The target is an archaeal SpoVT-AbrB domain-containing protein.

Target sequence: MLKKCPMCGGGALVRKKVDETMFGVKLGRFPAWVCNRCGESFTDENTTQSIIDHAKQKGIWGLGKKVKVVKSGNSLVVRIPKEIADFMKLEKGQELFIQPEGKSKITVEI

Starting nanobody, numbered sequentially along the chain: ELQLVESGGGLVQAGGSLTVSCAASGFTFEGIAAGWSRQAPGKERELVAYISRGGRTNYEDTVKGRFTISRDNAKNTLYLQMNSLKPEDTAMYYCARKLEGLPSALYWGQGTQVTVSG

Structure prediction before any mutation:
Amino acid sequence: MLKKCPMCGGGALVRKKVDETMFGVKLGRFPAWVCNRCGESFTDENTTQSIIDHAKQKGIWGLGKKVKVVKSGNSLVVRIPKEIADFMKLEKGQELFIQPEGKSKITVEI
Amino acid sequence: ELQLVESGGGLVQAGGSLTVSCAASGFTFEGIAAGWSRQAPGKERELVAYISRGGRTNYEDTVKGRFTISRDNAKNTLYLQMNSLKPEDTAMYYCARKLEGLPSALYWGQGTQVTVSG
């Protein structure tokens, strides 16, 4: 791996274990190179594959989906993919709290 | 389903130029940190160029001024333009990108060989 951090250009990369989490689900601790200045971290190919395998075993690999905004009357609709709905155990008629987060994110609370 | 496929490698004379490219399918390069690494025979893989999600670039000292990383969002492709090539630039070149939602994971391509003859 690099001797210098590619993100900040000035920090040294040191070997550490890092916690990996996807969609709020803990995947475990994995070895990585971590910048001692900016904190950015990087994994090698084998470690990346191990992380992916853990996400697949937890059933969360691929839950990130592209969806399209659809017009319904004067409002807009986003369809929740079945895989996300199943993972979150969403049901017909369930009330959710929806709010913007900045100008680029919408959060939906169960 | 997710793939990074490098291409554009080959044999080139010292002092020459070459552009390698990395096409992504199943995910995008727009707004994602990505980079190029290389591995010479008997050596460890080293990251030589990196572009942040905001577009800032960083280079390993030995390639700075000779190599340029860029991305074309319309073609969903990452590039490495290599100028003033030297025999020590001979390596397998791999593209990599961060995986969305994982703090440290880099997803790697299969590589393309660049050979620089003196």
């Amino acid at each position: 791996m690099l001797k210098k951090c590619p993100m900040c250009g000035g920090g040294a990369l040191v070997r550490k274990k890092v916690d990996e989490t996807m969609f709020g689900v803990k995947l475990g601790r994995f070895p990585a190179w971590v910048c001692n200045r900016c904190g950015e971290s990087f994994t090698d190919e084998n470690t990346t594959q191990s992380i992916i395998d853990h996400a697949k075993q937890k059933g969360i690999w691929g839950l990130g989906k592209k969806v399209k905004v659809v017009k319904s009357g004067n409002s807009l609709v986003v369809r929740i993919p079945k895989e996300i709905a199943d993972f979150m155990k969403l049901e017909k008629g369930q009330e959710l709290f929806i709010q913007p987060e900045g100008k680029s994110k919408i959060t939906v609370e169960i | 389903e997710l793939q990074l496929v490098e291409s554009g490698g080959g044999l080139v004379q010292a002092g020459g130029s070459l552009t390698v490219s990395c096409a992504a399918s199943g995910f995008t390069f727009e707004g994602i940190a990505a980079g190029w690494s290389r591995q010479a025979p008997g050596k460890e893989r080293e990251l030589v160029a990196y572009i942040s999600r905001g577009g800032r670039t960083n280079y390993e000292d030995t390639v700075k001024g000779r190599f340029t990383i860029s991305r074309d969002n319309a073609k969903n492709t990452l590039y490495l333009q290599m100028n003033s090539l030297k025999p020590e630039d001979t390596a397998m070149y791999y593209c990599a990108r961060k995986l969305e939602g994982l703090p440290s994971a880099l997803y790697w391509g299969q590589g393309t060989q660049v050979t620089v003859s003196g």

All structures and binding outcomes described here were predicted by computation, and none was measured in an assay.

Round 1 changed the binder's lysine 98 to valine and leucine 99 to isoleucine, both in the CDR3 loop. Predicted binding was greatly reduced. Lys98 had formed a salt bridge with target Glu40, hydrogen-bonded to the Ser41 backbone and rested against Phe42, while Leu99 had touched target Ile52 and Trp61. Valine cannot make that salt bridge, a plausible cost, but the variant could not be placed reliably on the target.

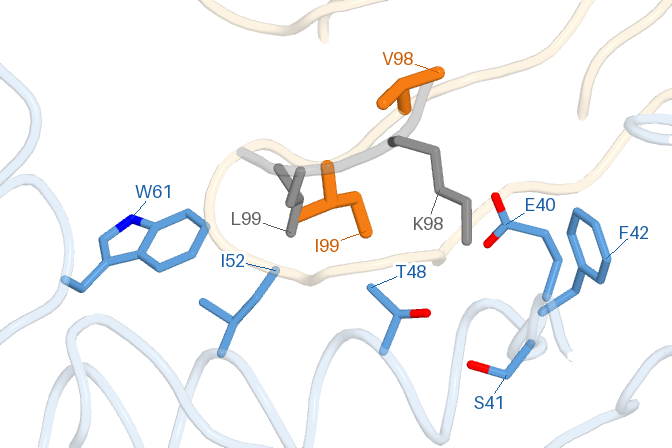
Lysine 98 to valine and leucine 99 to isoleucine near target Glu40, Phe42 and Trp61, with old side chains gray, new ones orange and target residues blue. In every panel, a dashed line is a polar contact in that particular model; the text counts only contacts that most of the models share.

Round 2 paired leucine 99 to valine with leucine 102 to proline, which was expected to hurt badly. Binder Leu102 had lain against target Met22 and Ile51, and no dependable complex emerged after the change. Both mutations shorten hydrophobic side chains, and proline may also have distorted the loop.

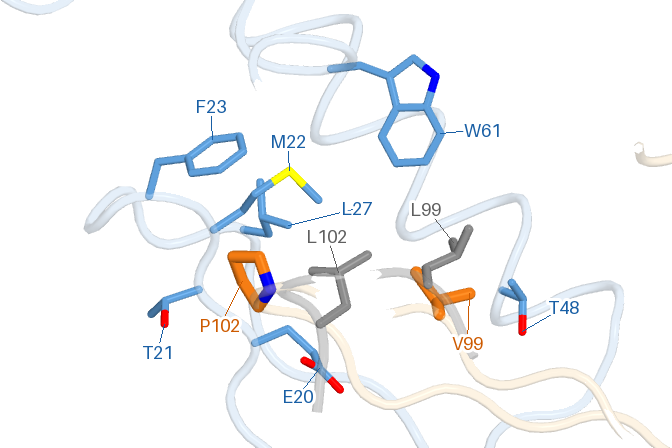
Leucine 99 to valine and leucine 102 to proline, with target Met22 and Trp61.

In round 3, leucine 102 to isoleucine, serine 104 to asparagine and leucine 106 to arginine were predicted to impair binding. Binder Ser104 had hydrogen-bonded to target Glu20 and Thr43, and Leu106 had contacted target Phe42. The new contacts were uncertain, and no single mutation could be blamed.

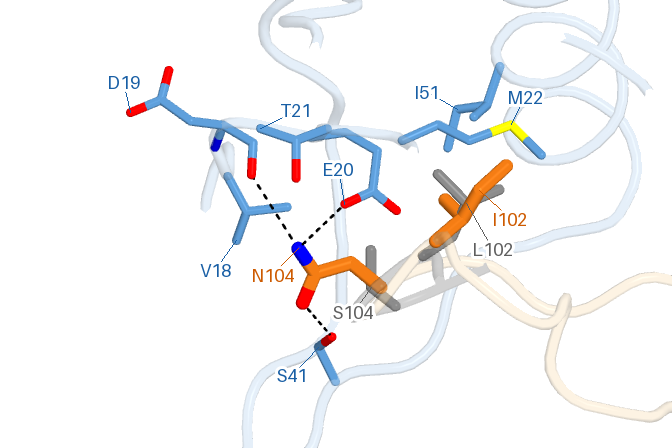
Leucine 102 to isoleucine and serine 104 to asparagine, with target Glu20, Met22 and Ser41.

Round 4 changed tyrosine 50 to phenylalanine in CDR2 and leucine 106 to threonine. Predicted binding was improved, making this the running best. Binder Thr106 gave up target Phe42 but kept its backbone hydrogen bonds to Thr43 and Thr48, and its hydroxyl added one to the Thr43 backbone. Binder Phe50 stayed against target Pro6 and Met7. The added bond may have outweighed some lost packing, although neither mutation was tried alone.

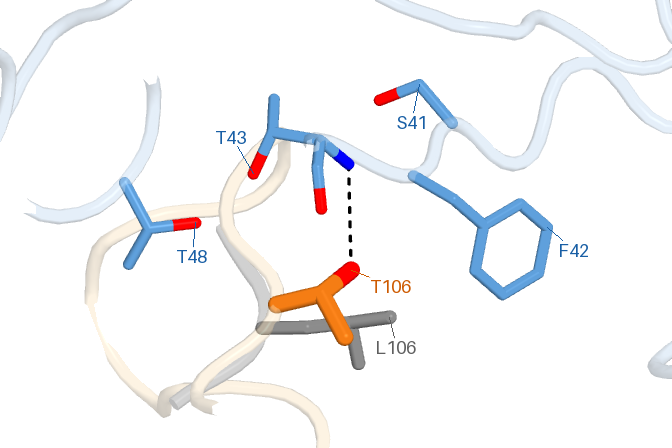
Leucine 106 to threonine, with target Phe42, Thr43 and Thr48.

Round 5 combined phenylalanine 50 to isoleucine, serine 104 to asparagine and alanine 105 to tyrosine, and predicted binding was sharply reduced. The backbones of binder Ser104 and Ala105 had both hydrogen-bonded to target Glu20. The mutations may have disturbed this close approach, though the resulting model was too uncertain to tell.

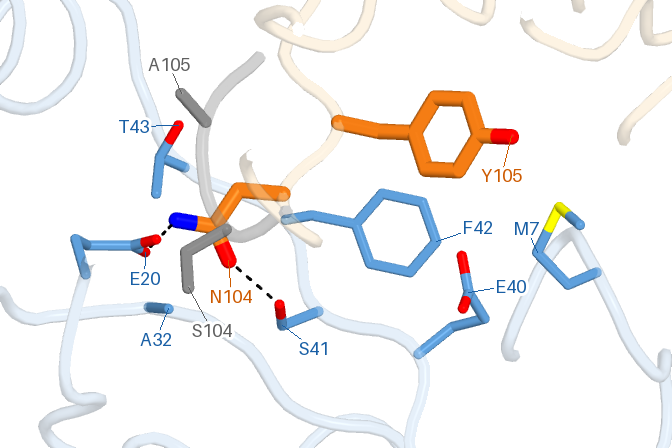
Serine 104 to asparagine and alanine 105 to tyrosine, with target Glu20, Ser41 and Phe42.

Asparagine 58 to threonine, serine 104 to asparagine and alanine 105 to histidine followed in round 6, and were expected to hurt severely. No reliable arrangement was found. Besides altering the same CDR3 segment, this set removed the amide through which binder Asn58 had bonded to the backbone of target Pro6.

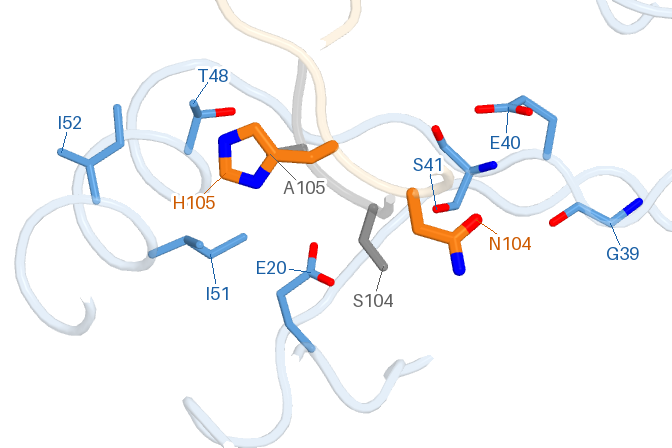
Serine 104 to asparagine and alanine 105 to histidine, overlaid on the earlier design's pose near target Glu20 and Ser41.

Round 7 tried lysine 98 to aspartate with serine 104 to asparagine. The pair was predicted to impair binding greatly. Its contacts could not be established, but aspartate would put a negative charge where the lysine had paired with target Glu40, probably turning attraction into repulsion.

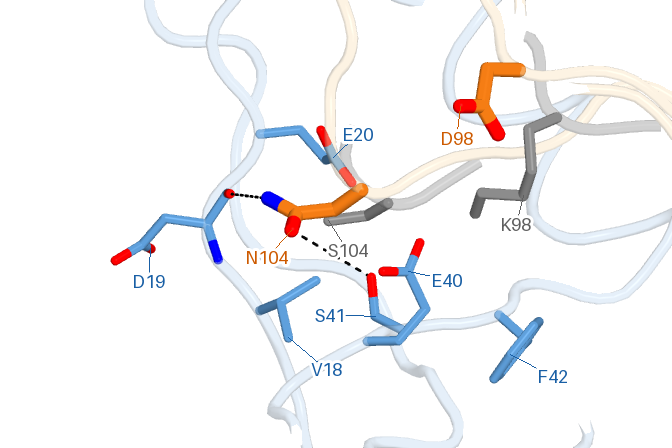
Lysine 98 to aspartate and serine 104 to asparagine, with target Glu20 and Glu40.

With lysine 98 to leucine and serine 104 to aspartate in round 8, predicted binding was again far lower, and the binder's placement was unclear. Leucine offers no charge to target Glu40, and aspartate would bring an acid close to target Glu20, previously the serine's hydrogen-bond partner.

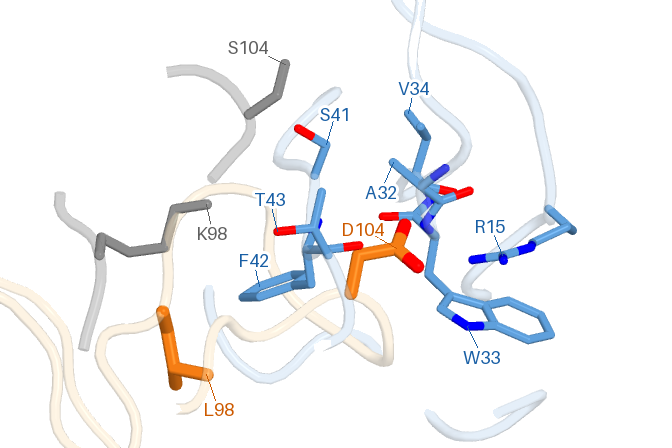
Lysine 98 to leucine and serine 104 to aspartate, overlaid on the earlier design's pose near target Ser41, Phe42 and Thr43.

Round 9 changed leucine 99 to isoleucine, leucine 102 to valine and serine 104 to glycine, which was expected to hurt. Binder Ile99 settled against target Ile52 and Trp61, which the leucine had only grazed in the running best. However, Val102 no longer reached target Ile51, and Gly104 kept just a backbone bond to target Glu20. These losses apparently outweighed the gain.

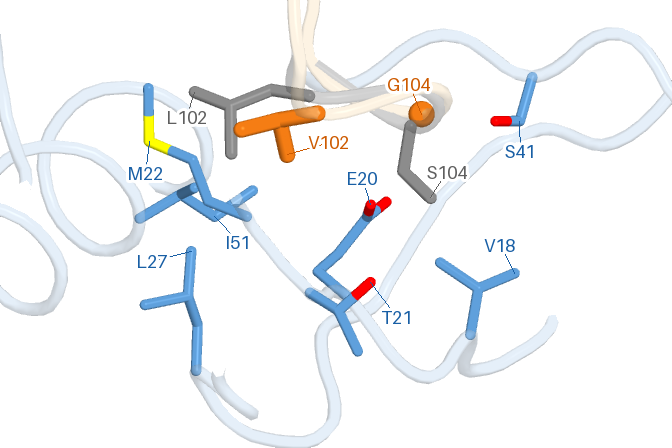
Leucine 102 to valine and serine 104 to glycine, with target Glu20, Met22 and Ile51.

Round 10 introduced asparagine 58 to valine, proline 103 to glutamine and threonine 106 to glutamine. Predicted binding was greatly reduced, with no trustworthy complex to inspect. Binder Pro103 had made only glancing contact, but Asn58 and Thr106 had bonded to the target backbone at Pro6 and Thr43, so losing their side chains may have mattered.

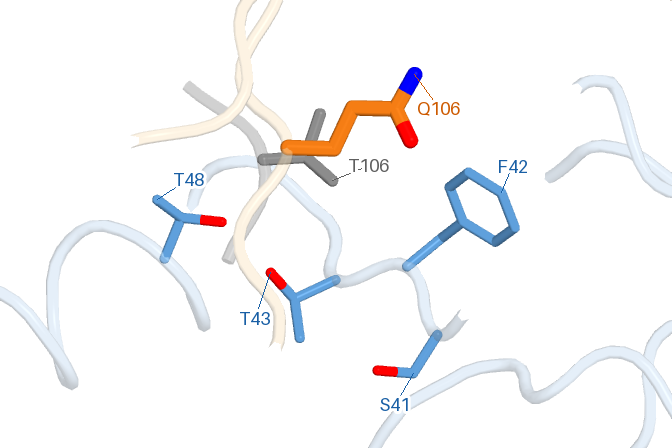
Threonine 106 to glutamine, with target Thr43 and Thr48.

In round 11, phenylalanine 50 to arginine and leucine 102 to isoleucine were predicted to impair binding severely. The new geometry was unresolved. Binder Phe50 had covered target Pro6 and Met7, a nonpolar patch that would probably suit a charged arginine poorly.

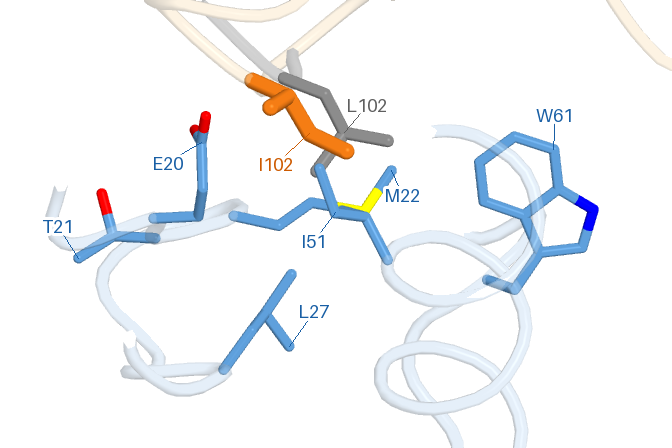
Leucine 102 to isoleucine, with target Glu20, Met22 and Ile51.

Round 12, lysine 98 to histidine with serine 104 to glycine, was expected to hurt greatly and gave no convincing complex. Histidine is shorter than lysine and mostly neutral, so the bridge to target Glu40 was probably lost. Gly104 had allowed a defined complex in round 9, which casts more suspicion on position 98.

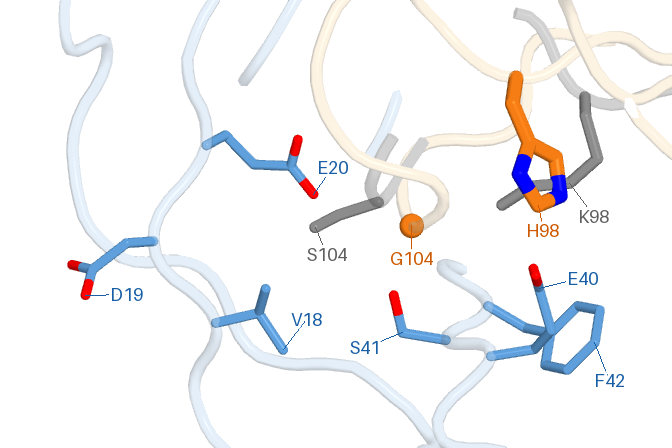
Lysine 98 to histidine and serine 104 to glycine, with target Glu20, Glu40 and Ser41.

Round 13 changed serine 52 to asparagine and glycine 101 to phenylalanine. The pair was expected to help and was carried into the running best. In CDR2, Ser52 had lacked a stable contact, whereas Asn52 touched target Met7 and bonded to its backbone. In CDR3, Gly101 had merely brushed the target, whereas Phe101 lay against its hydrophobic Met22, Phe23 and Trp61. Binder Arg53 also gained a salt bridge with target Glu40. Either mutation could have contributed.

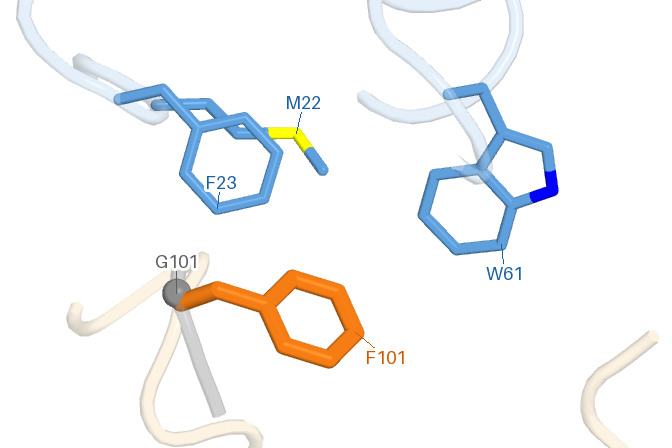
Glycine 101 to phenylalanine, with target Met22, Phe23 and Trp61.

Round 14 brought alanine 33 to leucine in CDR1, phenylalanine 50 to tryptophan and threonine 106 to histidine. Predicted binding was steeply reduced. Binder Ala33 and Phe50 had both touched target Met7, and Thr106 had bonded to target Thr43. All the replacements are larger, which suggests crowding, but no reliable structure supported this.

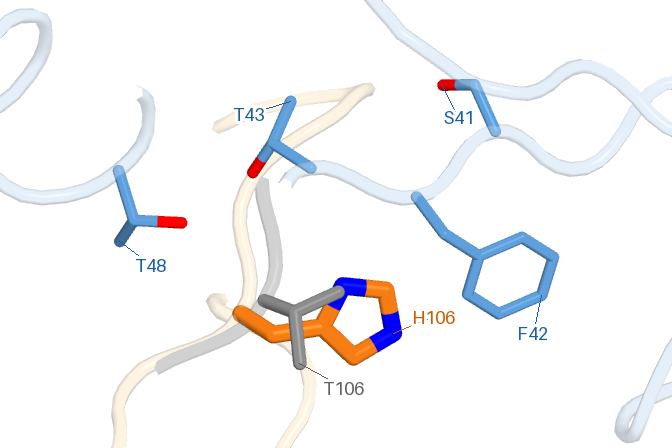
Threonine 106 to histidine, with target Phe42, Thr43 and Thr48.

In round 15, phenylalanine 27 to glutamine, isoleucine 32 to serine and serine 104 to histidine were predicted to improve binding, and all entered the running best. Binder His104 kept the backbone bonds to target Glu20 and Ser41. Its ring, which offers both a flat surface and polar nitrogens, lay against target Val18, Glu20 and Ser41 and bonded to Ser41 and the Asp19 backbone. Target Trp61 exchanged contact with binder Phe101 for Leu102 and Tyr107. Neither CDR1 position made lasting contact before or after, so histidine is the likeliest contributor, though it was not isolated.

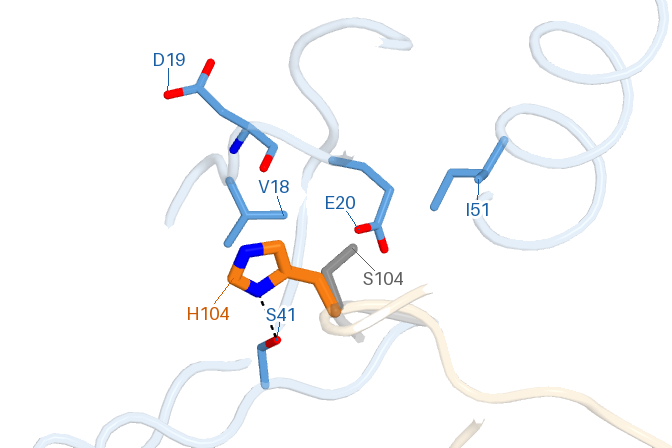
Serine 104 to histidine, with target Val18, Asp19, Glu20 and Ser41.

Round 16 changed leucine 102 to valine and histidine 104 to serine, and predicted binding was reduced. Binder Val102 retained target Glu20 and Met22 but lost Ile51 and Trp61, while Ser104 did not reach target Val18 or Asp19. Shorter reach at either position could explain the result.

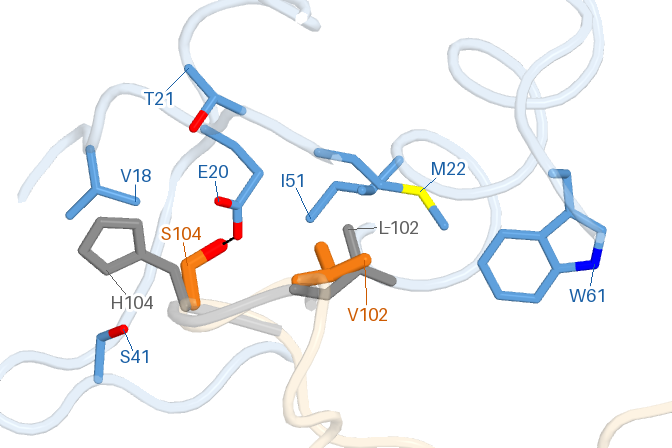
Leucine 102 to valine and histidine 104 to serine, with target Val18, Glu20, Ile51 and Trp61.

Phenylalanine 50 to arginine and leucine 102 to arginine, in round 17, were expected to hurt severely. In the running best, Phe50 touched target Pro6, Met7 and Phe42, and Leu102 touched target Glu20, Met22, Ile51 and Trp61. Burying charges in these largely hydrophobic patches was probably costly, although the variant's own contacts remained uncertain.

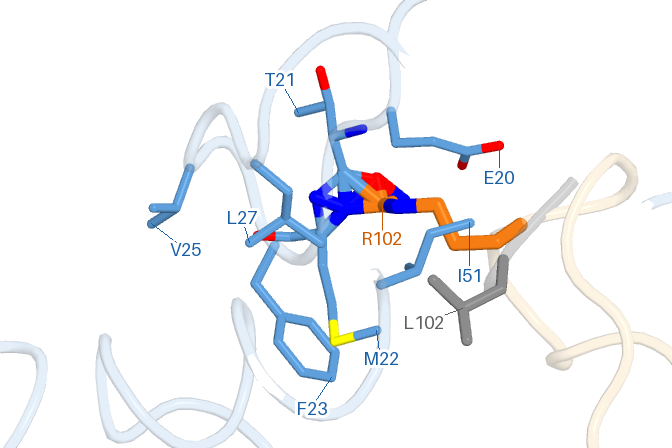
Leucine 102 to arginine, with target Glu20, Met22 and Ile51.

Round 18 tried phenylalanine 101 to glycine with histidine 104 to serine, which was predicted to impair binding. Binder Gly101 only skimmed target Thr21 and Met22, where the ring had covered Met22 and Phe23, and Ser104 again lacked the contacts with target Val18 and Asp19. This suggests that the rings were useful, without separating their effects.

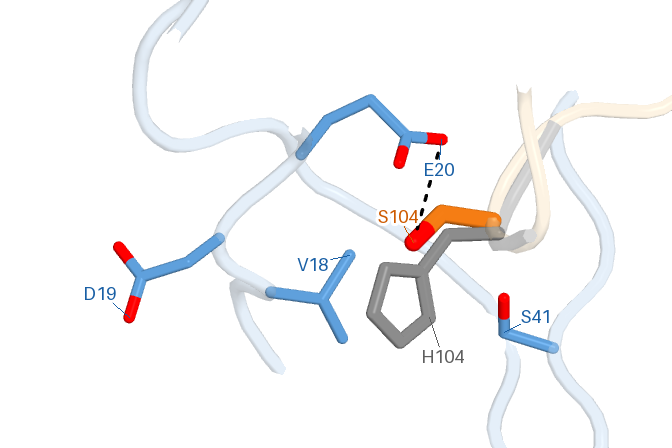
Histidine 104 to serine, with target Val18, Asp19, Glu20 and Ser41.

The best design overall came from round 15, and its predicted binding was greatly improved over the start, with a confidently modelled interface. It carried phenylalanine 27 to glutamine, isoleucine 32 to serine, tyrosine 50 to phenylalanine, serine 52 to asparagine, glycine 101 to phenylalanine, serine 104 to histidine and leucine 106 to threonine.

Final sequence: ELQLVESGGGLVQAGGSLTVSCAASGQTFEGSAAGWSRQAPGKERELVAFINRGGRTNYEDTVKGRFTISRDNAKNTLYLQMNSLKPEDTAMYYCARKLEFLPHATYWGQGTQVTVSG

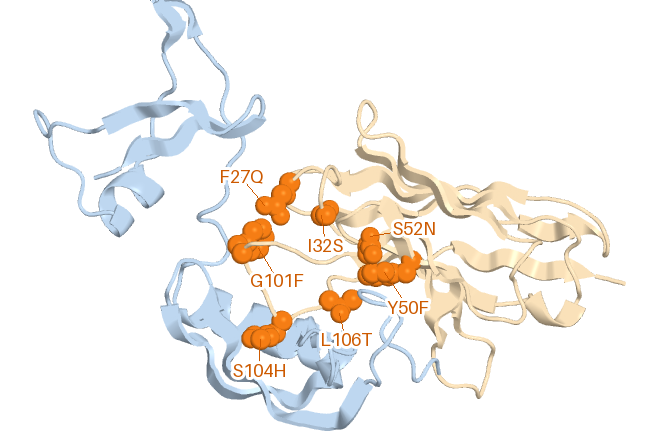
The whole final complex, with the target pale blue, the binder pale orange and side chains that differ from the start as orange spheres.

Against this target, the predictions favor a CDR3 that combines charge, hydrophobic packing and hydrogen bonds. Binder Lys98 supplies a long, positive side chain for target Glu40. An aromatic ring at binder position 101 and a leucine at 102 cover target Met22, Phe23, Ile51 and Trp61. Histidine at 104 spans the target segments around Glu20 and Ser41, and a small hydroxyl side chain at 106 bonds to the backbone of target Thr43. In CDR2, the favored arrangement sets Phe50 against target Pro6 and Met7, with Asn52 and Asn58 bonding to their backbone and Arg53 pairing with target Glu40.

The predictions disfavor replacing binder Lys98, shortening Leu102, putting arginine at 50 or 102, placing acids near target Glu20 or Glu40, and enlarging binder Ala105 or Thr106. Every variant with asparagine at 104 also fared worse. Because the mutations always came in groups, each of these preferences remains an inference from combinations.